Interviewer: How does the starting design, an 80-residue minibinder, sit on Regulator of RpoS?

Target: MKKIDITCIIDDDPIFIFGTKRIMQSVNFCKEYMVFSNGKEAYDNLKKIILNDEKQPDVILLDLNMPIWDGWEFLDEFIKIPNEKKIHIYIITSSIDPADIERAKAYDFISNYIVKPITMDELKKMMF

Starting design: NLEERRVEAYIEFYKLYREALDEIGVKNKEDLKKELKNADSEKVRRLYEKFEAFLESAGDLDEEQLKLYGRIANLLRRAL

Co-folded model of the target and the binder:
Amino acid sequence: MKKIDITCIIDDDPIFIFGTKRIMQSVNFCKEYMVFSNGKEAYDNLKKIILNDEKQPDVILLDLNMPIWDGWEFLDEFIKIPNEKKIHIYIITSSIDPADIERAKAYDFISNYIVKPITMDELKKMMF
Amino acid sequence: NLEERRVEAYIEFYKLYREALDEIGVKNKEDLKKELKNADSEKVRRLYEKFEAFLESAGDLDEEQLKLYGRIANLLRRAL
Repeated sequence: MKKIDITCIIDDDPIFIFGTKRIMQSVNFCKEYMVFSNGKEAYDNLKKIILNDEKQPDVILLDLNMPIWDGWEFLDEFIKIPNEKKIHIYIITSSIDPADIERAKAYDFISNYIVKPITMDELKKMMF
Repeated sequence: NLEERRVEAYIEFYKLYREALDEIGVKNKEDLKKELKNADSEKVRRLYEKFEAFLESAGDLDEEQLKLYGRIANLLRRAL
């Protein structure tokens, strides 16, 4: 159903990054990966990619709790970048705080809020 | 199948790892070694014992999983 070429993972947790890539490979989720370890690094790099008409990710897996910029700071700045490509953003985080879950609903472009760890079934649902 | 069991083992390990980060109060996961040095040694000892028990009971880990999960357990051990 969905063709996913590039997945961008924005997360400061190397254990999560390793395991998520492993699961993604097991279901052939995508062809390529981008990895950034905080929201500021992700923003700076994605902004350059978008403004230079370089190949953009199709999916962003975004953690909320990161140093430097958290996921909310990233989201609020990222949506200001003019971009005609529709990028599917999923929040994948350890937070079960109802305030975070409700806040995510206010962002029309967020496809889902998933509590870590992400499972094989959850990844498969993203592909359909 | 074997890969599915290895994914399940990752999921179990991640839950244990997440509990450890929360109990110690780790803010910056990239600096885990530094954060463990400052942690309560009784908490570190209990967590190390849980990680070792997990590694002893997990049956189907491949070399990458053993290396990665063992590295986390070793960081706890060295912080004792």

Designer: Binder helix 1 lies across a hydrophobic patch including target I15, F16, I23 and P117, while helix 4 covers target I15 and F18. Salt bridges reach target D12 and R22. All structures and binding outcomes here are computed predictions, not measurements.

Interviewer: What does the first step, E3Y+Y14T+N28M+I72A, do?

Designer: Predicted binding is greatly reduced, and no reliable pose emerges. Smaller side chains may forfeit binder Y14's packing against target F16, K116 and P117, and I72's against target I15.

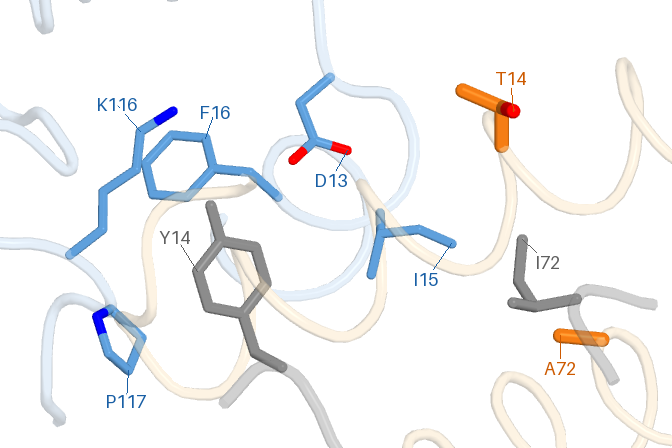
Y14T and I72A on the earlier pose near target I15, F16 and P117, with old side chains gray, new ones orange and target residues blue. The close-ups each come from a single predicted structure, whose polar contacts are dashed; some don't hold up in repeat predictions, and the text doesn't count them.

Interviewer: And E3N+Y14D+Y17L+K29Y?

Designer: It is predicted to impair binding severely, leaving the placement uncertain. Binder Y17's hydrogen bond to target D13 and K29's salt bridge to target D12 are plausible losses.

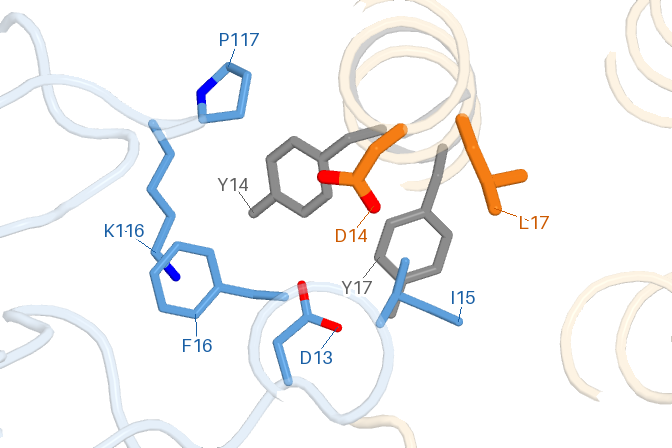
Y14D and Y17L on the earlier pose near target D13, I15 and F16.

Interviewer: What about V7Y+Y17N?

Designer: Predicted binding drops sharply, without a settled pose. Tyrosine may crowd target I23 and M120, where valine fits, and asparagine may fall short of target D13 and I15.

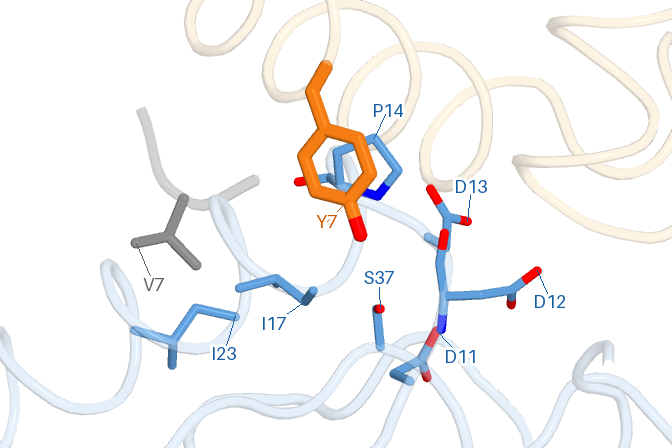
V7Y on the earlier pose, with target D13, P14 and I23.

Interviewer: Y14K+Y17W?

Designer: Predicted binding is again much reduced. With no dependable pose, I can only infer that one or both tyrosines fit better than their replacements.

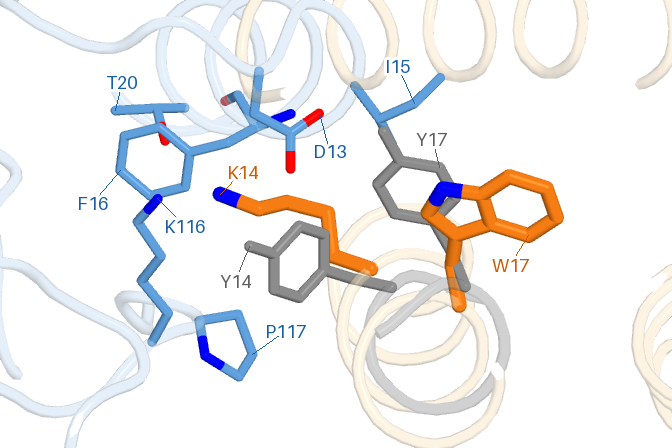
Y14K and Y17W on the earlier pose near target D13, F16 and K116.

Interviewer: What happens with L68V?

Designer: Predicted binding is greatly improved, making this the running best. Valine gives up target I15 but keeps F18, while binder Q65 and Y69 gain contact with target R22 and F18, respectively. The shorter side chain may let helix 4 settle closer.

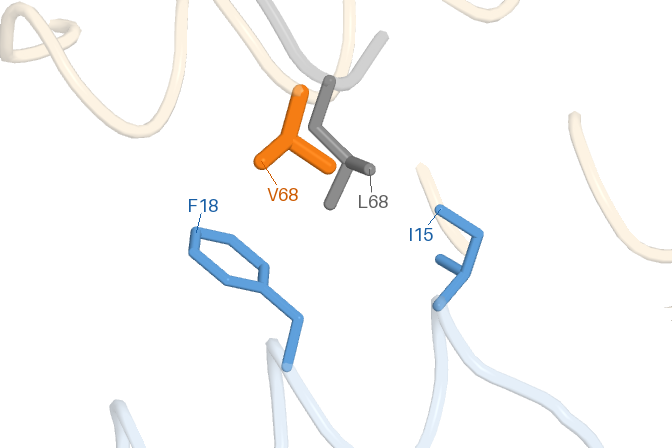
L68V beside target I15 and F18.

Interviewer: And Y10W on top of that?

Designer: It is predicted to impair binding strongly. Tryptophan adds target I15 and F16 to tyrosine's contacts with G19 and I23, but binder I11 loses target P117, and binder Q65 and Y69 lose target F18. The larger ring may displace its neighbors.

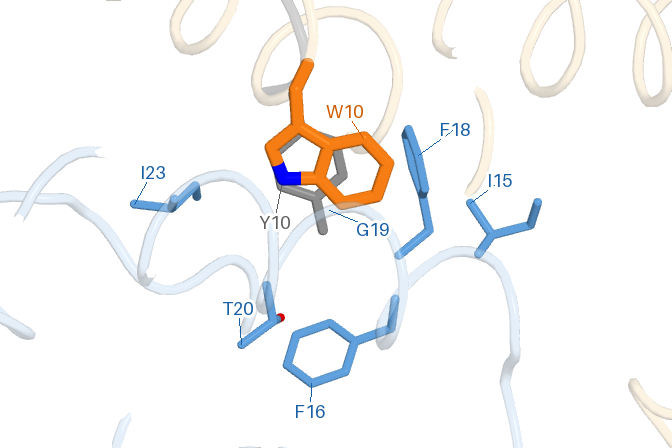
Y10W among target I15, F16, G19 and I23.

Interviewer: How about Y14D+K29A+E30F+I72V?

Designer: Predicted binding falls steeply. Position 14 keeps target P117 but loses F16, K116 and a hydrogen bond to D13, and alanine cannot form the salt bridge to target D12. New contacts from binder F30 and R18 apparently fail to compensate.

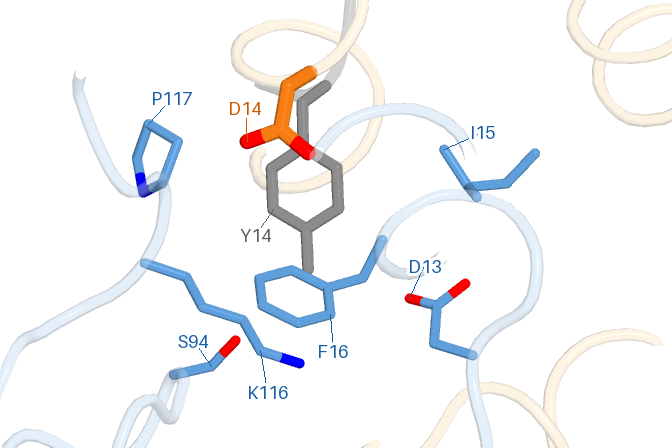
Y14D near target D13, F16, K116 and P117.

Interviewer: Y10R+Y69I?

Designer: Predicted binding is heavily reduced, with no trustworthy pose. Arginine probably suits the nonpolar surface at target G19 and I23 poorly, though the ring against target F18 is also removed.

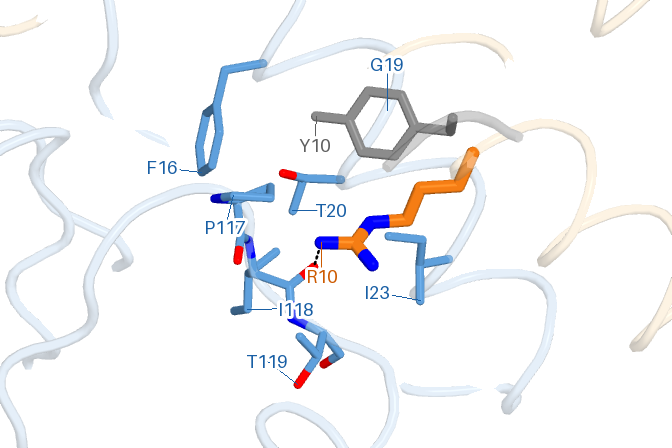
Y10R near target G19 and I23.

Interviewer: What of Y17N+E30W+E64I+I72V?

Designer: This step is predicted to impair binding greatly, and the pose is unresolved. Losing binder Y17's hold on target D13 and I15 is one possible cause among four mutations.

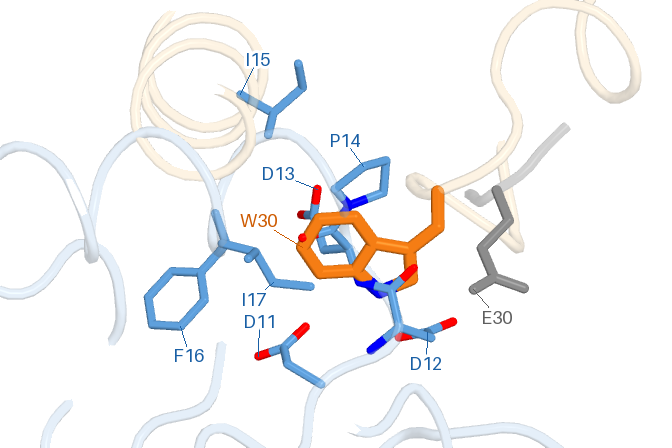
E30W on the earlier pose near target D12, D13 and P14.

Interviewer: And Y10W+I11Y?

Designer: Predicted binding is improved, and both mutations join L68V in the running best. Binder Y11 keeps isoleucine's contact with target P117, adds I23 and hydrogen-bonds to the I118 backbone. Tryptophan touches the same residues as when introduced alone, so the new tyrosine appears to turn a loss into a gain.

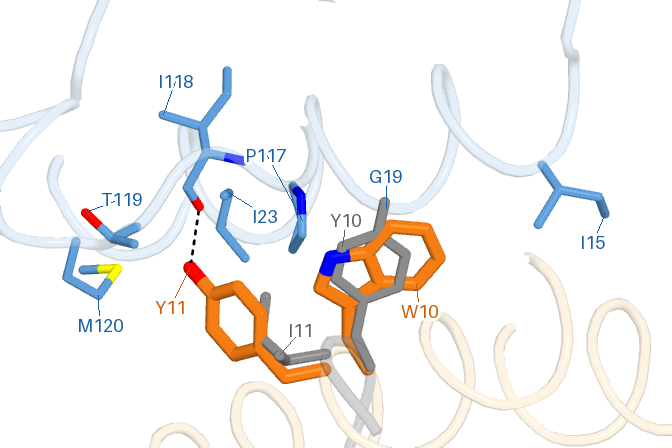
Y10W and I11Y near target I23, P117 and I118.

Interviewer: What does V68I do?

Designer: It greatly reduces predicted binding. Both residues touch target F18, so the contacts don't explain it. Valine also beats leucine here, which suggests limited room.

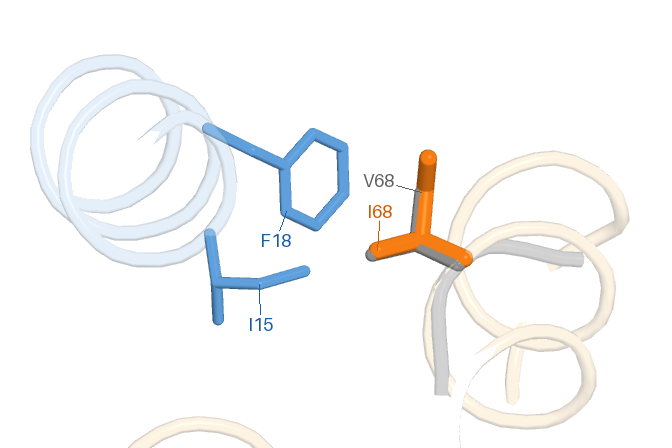
V68I beside target I15 and F18.

Interviewer: K29L+E30K+R71G+I72V?

Designer: The set is predicted to improve binding, and all four carry forward. Position 29 trades target D12 and D13 for nonpolar P14 and I15, a natural match for leucine, while binder N28 takes up both aspartates. Binder V72 still meets target I15; binder K30 and G71 make no lasting contact. No single mutation can claim the gain.

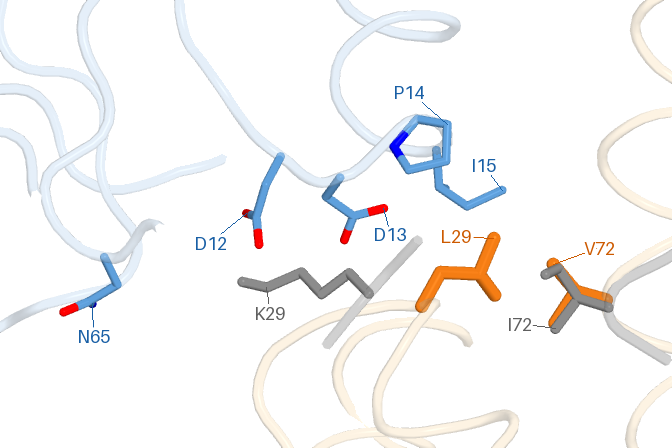
K29L and I72V near target D12, D13, P14 and I15.

Interviewer: What does Y11H+Y17M do?

Designer: It is predicted to impair binding severely, and no clear pose forms. Histidine may not reach the target I118 and M120 backbone as tyrosine does, and methionine lacks the hydroxyl for target D13.

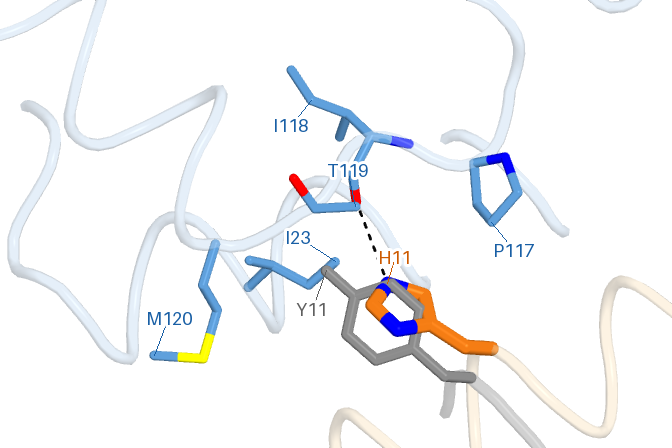
Y11H near target I23, P117, I118 and M120.

Interviewer: Then L29Y?

Designer: Predicted binding is essentially unchanged, so the running best keeps leucine. Tyrosine covers the same target P14 and I15, suggesting that either side chain supplies enough nonpolar surface. Binder Y11 adds packing against target I118, and binder F13 against target I15, so extra contacts evidently need not bring a gain.

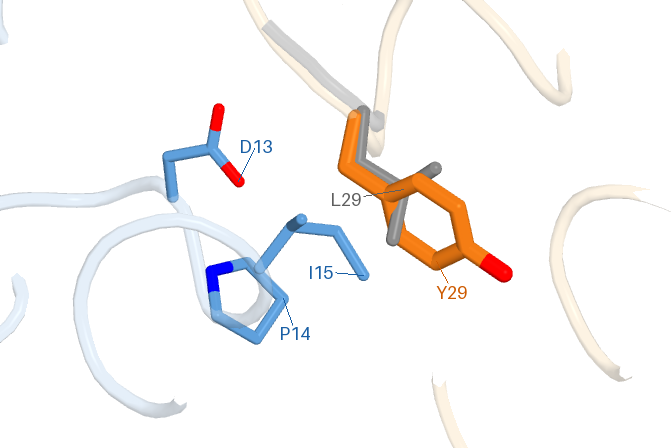
L29Y beside target P14 and I15.

Interviewer: And W10L+L21R+L29V+Y69M?

Designer: Predicted binding is far lower, despite a salt bridge from binder R21 to target D13. Position 10 leaves target I15, position 69 leaves target F18, and binder Y11 and N28 lose hydrogen bonds to target I118 and D12. Binder Y14 also leaves target K116 and bonds to the backbone of target I15 and F16. The interface seems to shift unfavorably.

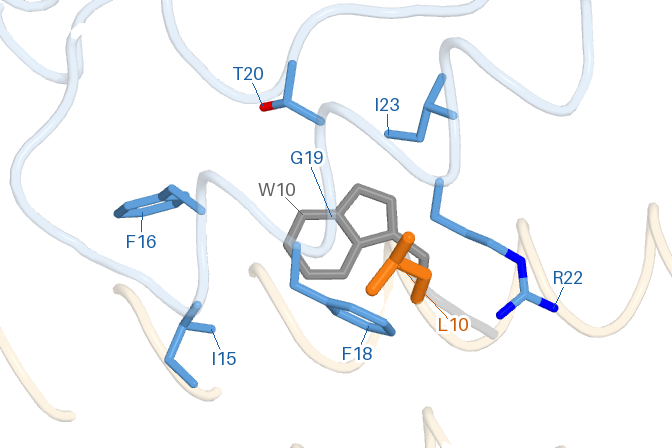
W10L near target F18, G19, R22 and I23.

Interviewer: What about W10Y+Y11I+L29K+V68E?

Designer: Predicted binding is sharply reduced. Position 11 loses its hydrogen bonds to the target backbone, lysine leaves target P14 and I15 for nearby aspartates, and glutamate puts a charge against target F18. Any of these could contribute.

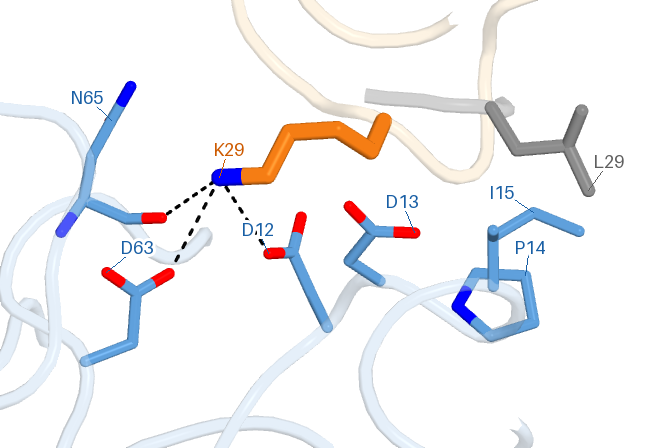
L29K near target D12, D13, D63 and N65.

Interviewer: Y14F+Y17R+K27R+Y69F?

Designer: These are predicted to impair binding greatly. Binder R17 forms a salt bridge with target D13, but binder F69 slips off target F18, W10 off target I15, and N28 off target D12 and D13. The charge pair apparently cannot offset those losses.

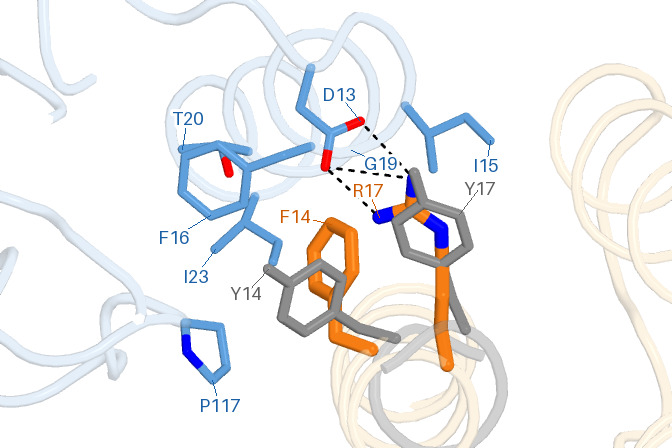
Y14F and Y17R near target D13, I15, F16 and P117.

Interviewer: And W10Y+Y11F?

Designer: Predicted binding is reduced. Phenylalanine still lies against target I23 and P117 but has no hydroxyl for the backbone hydrogen bonds, while position 10 loses target I15 and I23. Either change may matter.

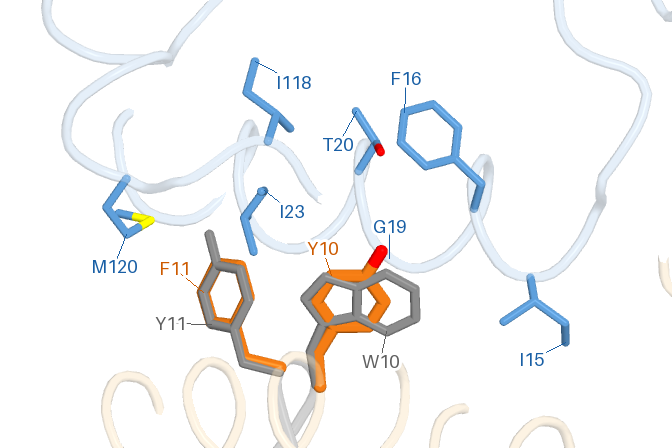
Y11F and W10Y near target G19, I23, I118 and M120.

Interviewer: Which design is best overall?

Designer: The one carrying Y10W+I11Y+K29L+E30K+L68V+R71G+I72V. Its predicted binding is greatly improved over the start, and its interface is modeled with confidence.

Final design: NLEERRVEAWYEFYKLYREALDEIGVKNLKDLKKELKNADSEKVRRLYEKFEAFLESAGDLDEEQLKVYGGVANLLRRAL

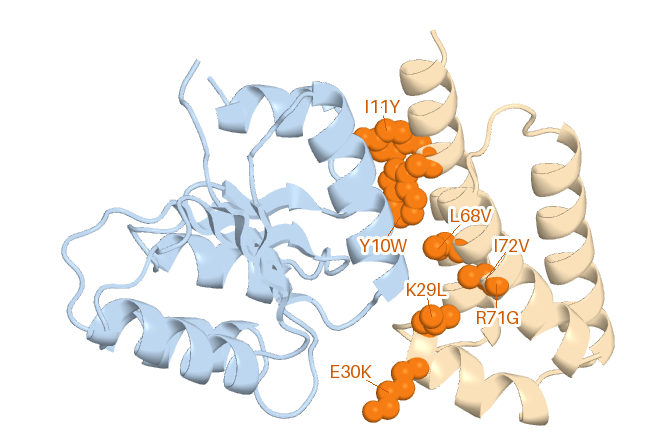
The final complex, target pale blue and binder pale orange, with side chains that differ from the start as orange spheres.

Interviewer: What does this target want from a binder?

Designer: The predictions favor an aromatic face on binder helix 1: Y11 reaching the target I118 and M120 backbone, Y14 against target F16, K116 and P117, and Y17 hydrogen-bonding to target D13. Binder W10, over target G19 and I23, is favored only alongside Y11.

They also favor leucine or tyrosine at binder position 29 against target P14 and I15, and a compact valine at 68 beside Y69 on target F18. Avoid larger side chains at 68, charges on the hydrophobic patch, and trading packing for salt bridges. Every variant replacing binder Y14 or Y17 is predicted to bind much worse, although neither is changed alone.